Q: Which surface of the copper chaperone PCu(A)C does this minibinder cover?

Target: MKSAALPLLLAGLLLAGGAHANDAAHIRASHAWIRVLPGALPAGAYVTLENDGNQPVALRGASSSVYAEVMLHRSSREGGVSRMAMVDALNVPAHGKAELAPAGYHLMLMRPHAPVKPGDTVTLTLQFGDGSTLATDFVARPANAMDAGDDHATPAMDHDAMPHGH

Starting binder: EVLGAVSDDEVRVFLVRRGGERFAVLVDLQTTEVVTAKYEKNSVRVTLKDGRSYTVTPNPEKPDEIELREN

Folding the sequences together gives this model.
Amino acid sequence: MKSAALPLLLAGLLLAGGAHANDAAHIRASHAWIRVLPGALPAGAYVTLENDGNQPVALRGASSSVYAEVMLHRSSREGGVSRMAMVDALNVPAHGKAELAPAGYHLMLMRPHAPVKPGDTVTLTLQFGDGSTLATDFVARPANAMDAGDDHATPAMDHDAMPHGH
Amino acid sequence: EVLGAVSDDEVRVFLVRRGGERFAVLVDLQTTEVVTAKYEKNSVRVTLKDGRSYTVTPNPEKPDEIELREN
Repeated sequence: MKSAALPLLLAGLLLAGGAHANDAAHIRASHAWIRVLPGALPAGAYVTLENDGNQPVALRGASSSVYAEVMLHRSSREGGVSRMAMVDALNVPAHGKAELAPAGYHLMLMRPHAPVKPGDTVTLTLQFGDGSTLATDFVARPANAMDAGDDHATPAMDHDAMPHGH
Repeated sequence: EVLGAVSDDEVRVFLVRRGGERFAVLVDLQTTEVVTAKYEKNSVRVTLKDGRSYTVTPNPEKPDEIELREN
């Protein structure tokens, strides 16, 4: 009984399944949120990316069915002056993480096809250096939000925690 | 067309091109107040209703780089 024809088919399948070549497969996204502004003004998108792989992974950009254009930016502040510049990539270190946050790297989302309101979920397709992608759900937050969830404090205990120093 | 953005903790500013002209669009993140100012030269001052003001300066050599200074 000859099994040679079936092993060749199985060997071809195994070679085609090289999951280790996929940058996105090593990335976990968390704390994903969008700051929305009035009208059709651009939104800011923020997320934490963790890389469990042995190689650095580059975030190159993102796309969305909700926003016509997405750009990756980096903010900095020196001598009381804030600056922002478009960048080609954000590197996520091997066995490390990178944060897109209001004071650093962020995705600028432009020309929404429909209004986006606080509480809406928007999927962004993150694009990595090897061309692989990761679909990530971002939650829209109001303009004064500072993170993905800014109510982790224990507000019921705030009065008890405030010292009466006078 | 949005050419770029810059922000600090309190405001977000967009550089916008419309009809061949450039504008700074400043948003107060707390109140959602929006102020638009047209560039005549290489910088523009934007003043919010509460009196805070900012100077917004695109880099002439890198137009996608924007500086934001609180006055």

A: It covers a hydrophobic loop patch formed by target Leu37, Pro38, Leu41 and Pro42, along with strand residues including Arg35, Met108 and Met110. It also runs beside the target strand from Val81 to Ala85. All structures and binding effects here are computed, with no experimental measurement behind them.

Q: Each variant is compared with the working design, the best binder so far. Say what Ala5Leu + Val25Glu + Asp64Ser does to the interaction.

A: It is predicted to loosen it greatly. Binder Ala5 originally rests against target Met108 and binder Val25 against target Leu41, while position 64 is peripheral. The variant cannot be placed reliably. A charge beside the target's leucine could be costly, though no single mutation can be blamed.

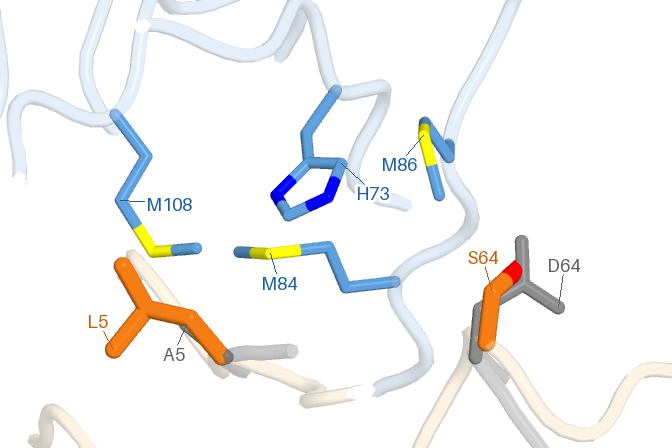
Ala5Leu and Asp64Ser, overlaid on the earlier pose near target Met84, Met86 and Met108, with old side chains gray, new ones orange and target residues blue. These views use one predicted model apiece and draw its polar contacts as dashes; the text follows the consensus of the predictions, so the two can differ.

Q: Verdict on Ala5Tyr + Phe14Leu + Ile66Met?

A: Strongly detrimental, as modelled, with no dependable bound structure. In the working design, binder Phe14 lies against target Leu37, Leu41 and Pro42, and binder Ile66 only grazes the target strand. Leucine may cover that loop patch poorly, or tyrosine may crowd the space beside target Met108.

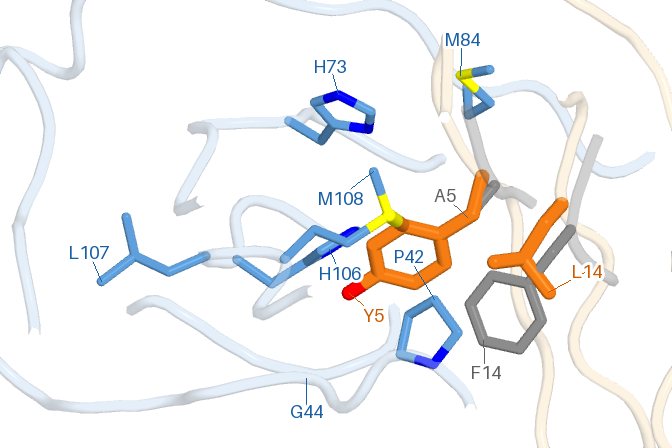
Ala5Tyr and Phe14Leu, with target Pro42, Met84, His106 and Met108.

Q: With Phe14Trp + Glu65Leu, is binding tightened or loosened?

A: Loosened, going by the prediction. Tryptophan meets the same loop residues, but position 65 loses its contact with target Ala85. Binder Val2 and Val27 also lose target Pro42 and Leu37, respectively, so the larger ring may displace its neighbours.

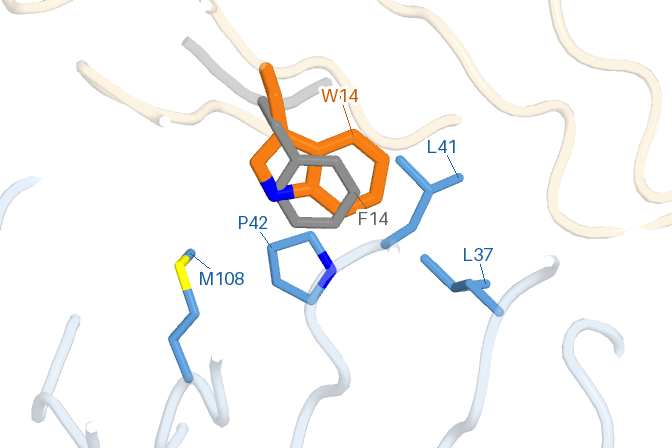
Phe14Trp, with target Leu37, Leu41, Pro42 and Met108.

Q: Say what Asp8Leu + Thr32Lys + Asp64Asn does to the interaction.

A: It loosens the modelled interaction. Binder Leu8 gains packing against target Arg77 and Ser82, and position 64 stays marginal. However, position 32 trades target Pro38 for Ala143, and binder Val27 leaves target Leu37. The new contacts seem not to repay the lost loop coverage.

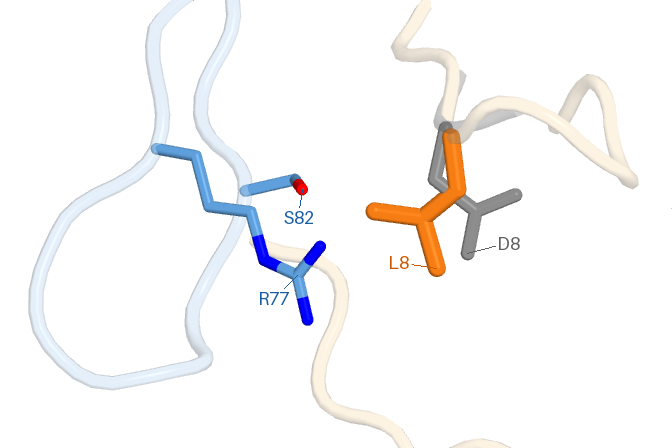
Asp8Leu, with target Arg77 and Ser82.

Q: Verdict on Phe14Tyr + Leu29Val + Asp64Glu?

A: Predicted to be very detrimental. Binder Leu29 normally leans on target Arg35 and shares a backbone hydrogen bond with target Asn144. Valine shortens that side chain, while tyrosine brings a hydroxyl to the hydrophobic patch. Either could matter, but there is no trustworthy pose to inspect.

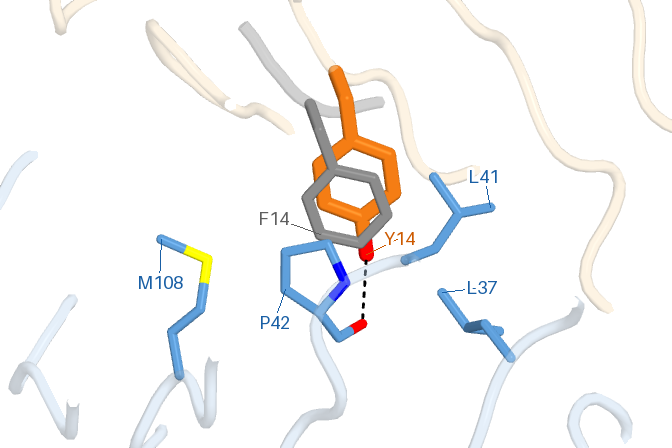
Phe14Tyr, with target Leu37, Leu41, Pro42 and Met108.

Q: With Val2Leu + Gln30Met, is binding tightened or loosened?

A: Seemingly neither, as computed, so the working design stays. Leucine at position 2 touches target Pro42 and Met110 just as valine does, and position 30 still only brushes target Asn144. A slightly longer aliphatic side chain appears tolerated at position 2.

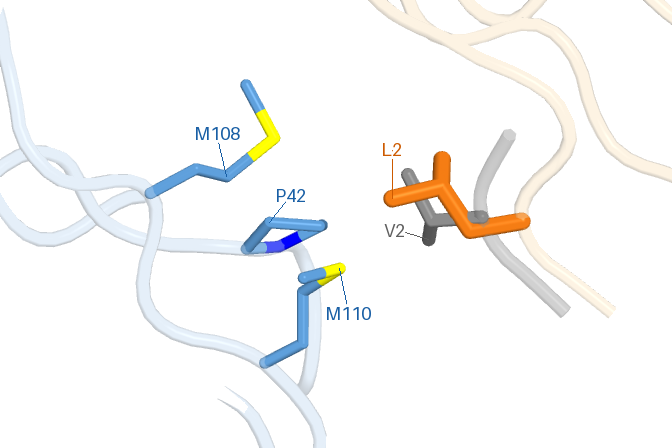
Val2Leu, with target Pro42, Met108 and Met110.

Q: Say what Asp8Leu + Phe14Tyr does to the interaction.

A: It is expected to loosen it. Tyrosine keeps the ring's contacts, reaches target Met108 and hydrogen-bonds to the backbone of target Pro42, while position 8 hardly engages. Yet binder Val27 and Val34 come away from target Leu37 and Pro38. An added hydrogen bond need not outweigh lost packing.

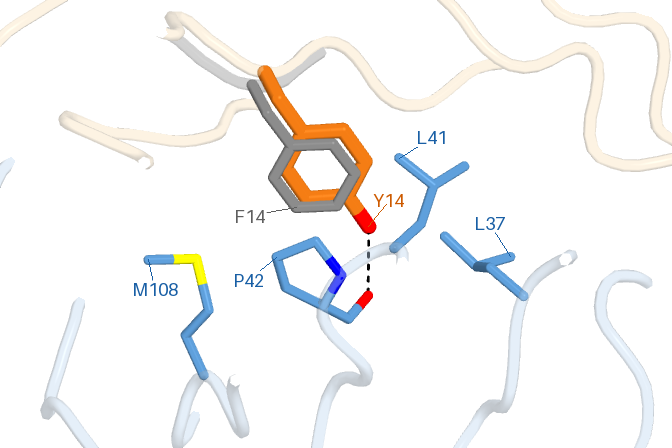
Phe14Tyr, beside target Leu37, Leu41, Pro42 and Met108.

Q: Verdict on Leu29Phe + Leu68Gly?

A: Detrimental, by prediction. The two positions keep their backbone hydrogen bonds to target Asn144 and Ser82. Binder Phe29 also reaches target Leu37, but binder Arg12 loses both that leucine and its hydrogen bond to target His106. The ring may compete for space, and glycine may destabilize its own strand.

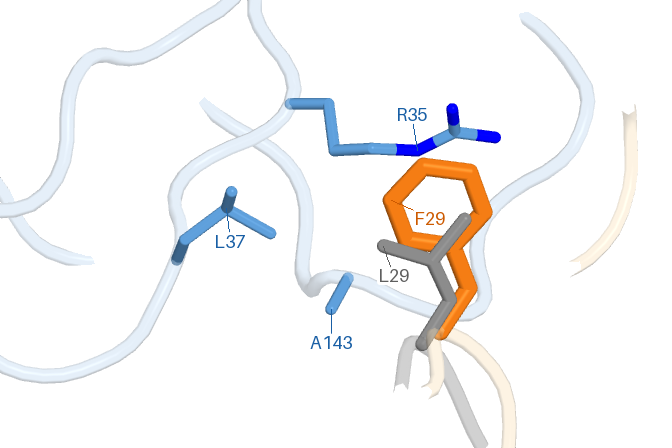
Leu29Phe, with target Arg35, Leu37 and Ala143.

Q: With Val2Tyr + Thr32Phe, is binding tightened or loosened?

A: Much loosened, in the model. Position 2 keeps its partners, while position 32 moves from target Pro38 to Ala143, as it does with lysine. Binder Arg12 and Val27 both lose target Leu37. The added bulk may keep the binder from settling against the loop.

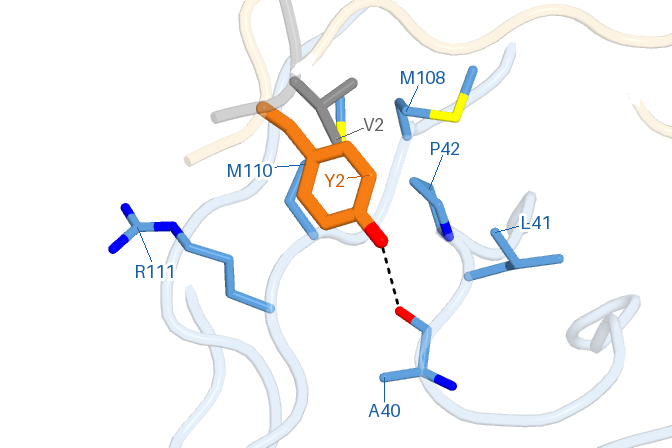
Val2Tyr, with target Leu41, Pro42, Met108 and Met110.

Q: Say what Val6Trp + Glu65Ala does to the interaction.

A: It loosens the predicted interaction. Tryptophan lies along target Ser82, Arg83 and Met84, as valine does, so its size brings no new partner. Position 65 again loses target Ala85 when glutamate goes, which may contribute.

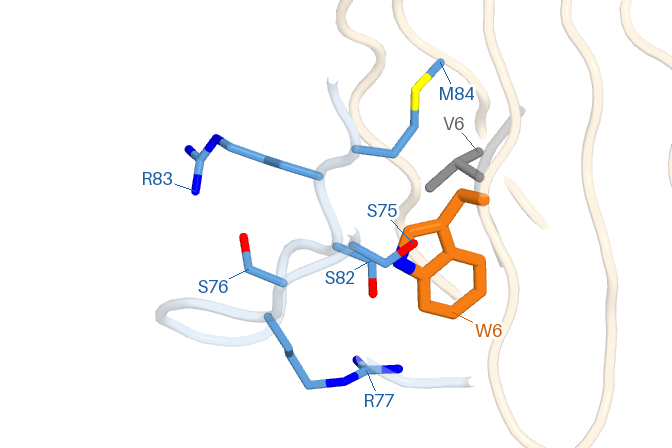
Val6Trp, with target Arg77, Ser82, Arg83 and Met84.

Q: Verdict on Val6Thr + Thr32Ser + Leu68Met?

A: Beneficial, as computed, and this becomes the working design. Threonine resembles valine in shape but carries a hydroxyl, and it hydrogen-bonds to the backbone of target Ser82 and Arg83 while still resting against the latter. Binder Met68 keeps the backbone bond to target Ser82 and adds packing there, while binder Ser32 eases off target Pro38. Satisfying the strand's polar backbone is a plausible cause, although the mutations are not separated here.

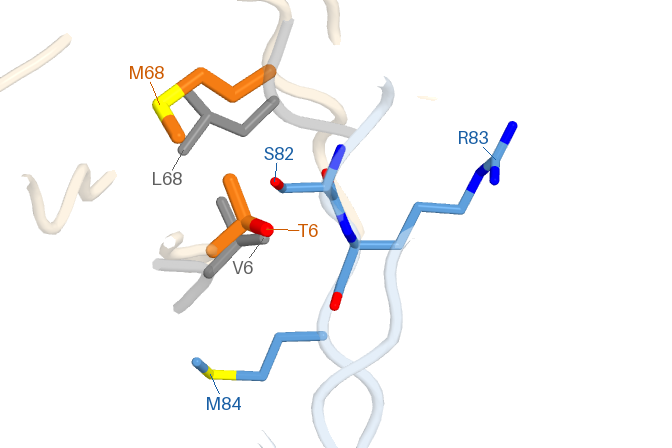
Val6Thr and Leu68Met, with target Ser82, Arg83 and Met84.

Q: With Ser7Gln + Met68Leu, is binding tightened or loosened?

A: Apparently neither, in the prediction, so both are left behind. Position 7 exchanges a hydrogen bond with target Ser82 for bonds to target Ser75 and the Pro102 backbone, plus contact with target Met84. Position 68 loses its packing but keeps its backbone bond. The effects may cancel, or both may be small.

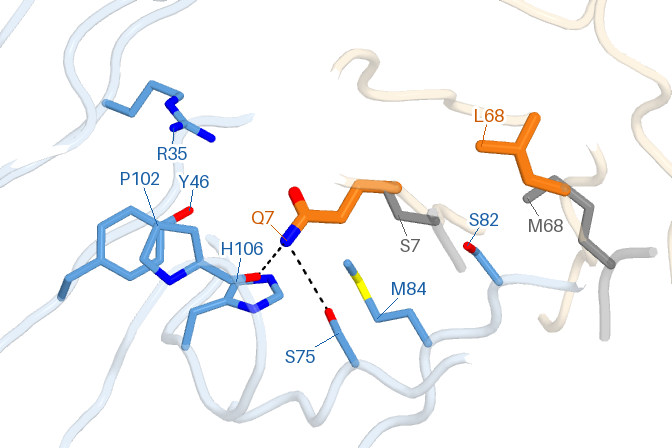
Ser7Gln and Met68Leu, with target Ser75, Ser82, Met84 and Pro102.

Q: Say what Ser7Ala + Glu21Arg does to the interaction.

A: It tightens the modelled interaction, and both mutations are carried forward. Alanine gives up the hydrogen bond to target Ser82, and position 21 has no lasting target contact before or after. Binder Leu29 gains target Ala143, while binder Asp8 loses a salt bridge to target Arg77. These contacts do not readily explain the gain.

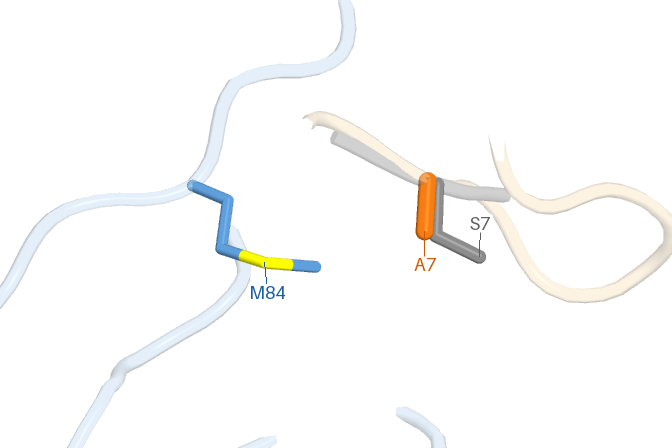
Ser7Ala, with target Met84.

Q: Verdict on Ala5Gln + Arg12Val?

A: Predicted to be detrimental. Glutamine packs against target Met84 and Met108, which alanine now only skims. Valine keeps contact with target Leu37 and removes a positive charge near target Arg35. Despite those apparent gains, binder Val27 loses target Leu37, possibly a sign of poorer seating.

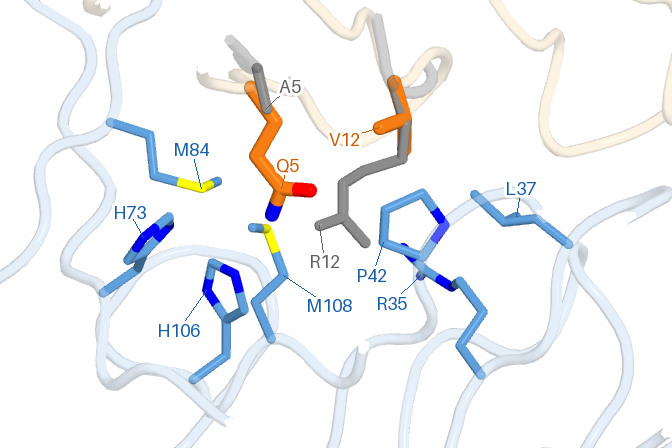
Arg12Val and Ala5Gln, with target Arg35, Leu37, Met84 and Met108.

Q: With Asp9Met + Arg12Ser + Leu29Val, is binding tightened or loosened?

A: Sharply loosened, by the look of the model. Methionine picks up target Ala103 and Met146, but binder Ser12 scarcely reaches target Leu37, and binder Val27 loses it. Binder Val29 retains the backbone bond but no longer packs against target Arg35 or Ala143. The shorter side chains probably leave this region underfilled.

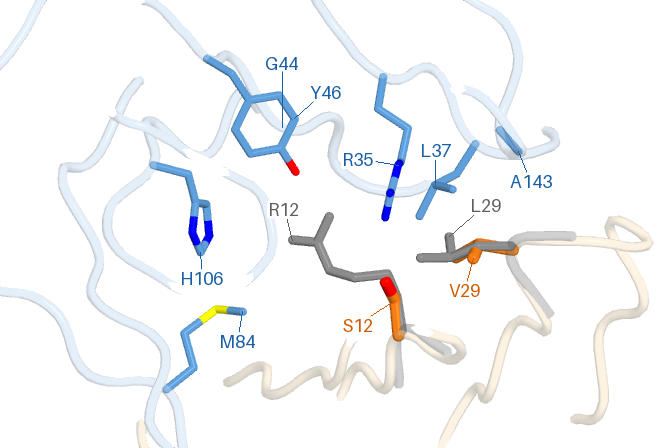
Leu29Val and Arg12Ser, with target Arg35, Leu37 and Ala143.

Q: Say what Arg12Asn + Phe23Tyr does to the interaction.

A: It is predicted to tighten it, and both join the working design. Asparagine removes the like charge near target Arg35 and still touches target Leu37. Unlike in the valine and serine variants, binder Val27 keeps that leucine too. The salt bridge from binder Asp8 to target Arg77 returns, but does so in those variants as well. Relieving repulsion without sacrificing packing is the likelier explanation, although position 23, which makes no stable target contact, could help indirectly.

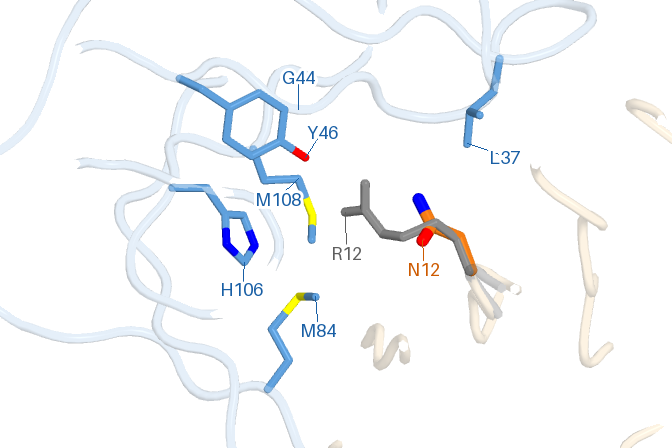
Arg12Asn, with target Leu37, Tyr46 and His106.

Q: Verdict on Leu29Asp + Ile66Val?

A: Highly detrimental, as computed, with no credible placement on the target. Aspartate might seem a natural partner for target Arg35, but it removes the nonpolar surface that leucine lays against that arginine and target Ala143. Since binder Ile66 is marginal at the interface, position 29 is the likelier cause.

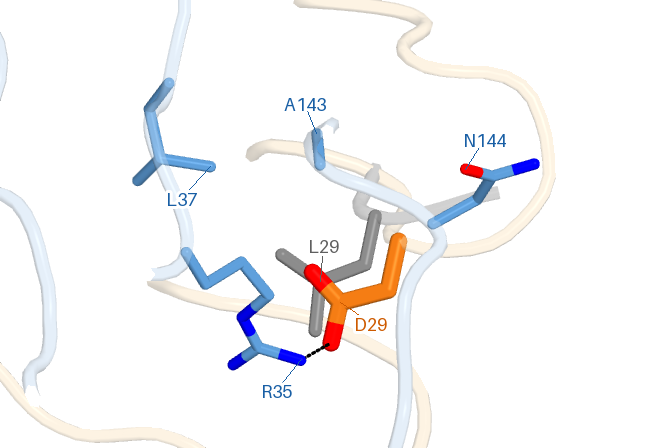
Leu29Asp, with target Arg35, Leu37, Ala143 and Asn144.

Q: With Val2Leu + Phe14His, is binding tightened or loosened?

A: Greatly loosened, according to the prediction. Position 2 keeps its partners, but the smaller, more polar histidine loses target Leu37 and Leu41, retaining only Pro42. Because Val2Leu appears harmless alongside Gln30Met, suspicion falls on losing phenylalanine.

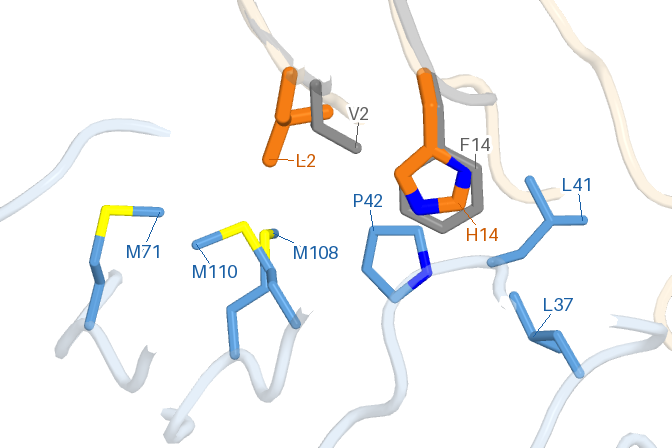
Phe14His and Val2Leu, with target Leu37, Leu41, Pro42 and Met110.

Q: Which design is best overall?

A: The one carrying Val6Thr + Ser7Ala + Arg12Asn + Glu21Arg + Phe23Tyr + Thr32Ser + Leu68Met. It is predicted to bind far better than the start, with a confidently modelled interface.

Final binder: EVLGATADDEVNVFLVRRGGRRYAVLVDLQTSEVVTAKYEKNSVRVTLKDGRSYTVTPNPEKPDEIEMREN

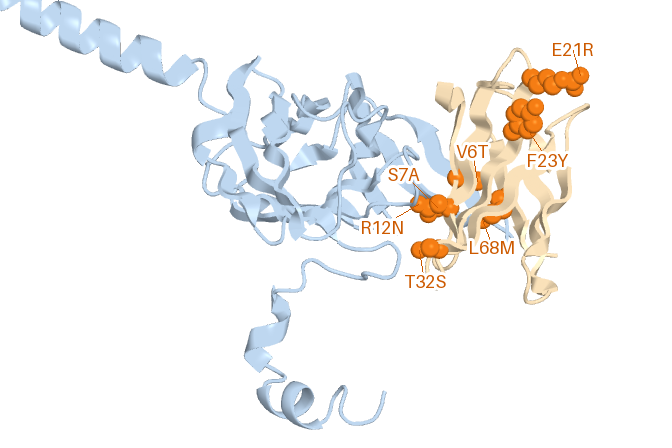
The whole final complex, with the target pale blue, the binder pale orange and side chains that differ from the start as orange spheres.

Q: What does this target want from a binder?

A: The predictions favor close-fitting hydrophobic cover on the target loop from Leu37 to Pro42, supplied by binder Phe14 and valines at 2, 25, 27 and 34. They favor leucine at 29, against target Arg35 and Ala143, and uncharged asparagine at 12, within reach of target Leu37.

Along the target strand, they favor polar partners: binder Thr6 for the target backbone, a backbone bond from position 68 to target Ser82, and binder Asp8 and Glu67 for salt bridges with target Arg77 and Arg83.

They argue against replacing binder Phe14 or Leu29, adding bulk at 5, 6 or 32, and putting charge at 25, though each warning comes from combined mutations. Above all, they disfavor new contacts that come at the expense of packing around target Leu37.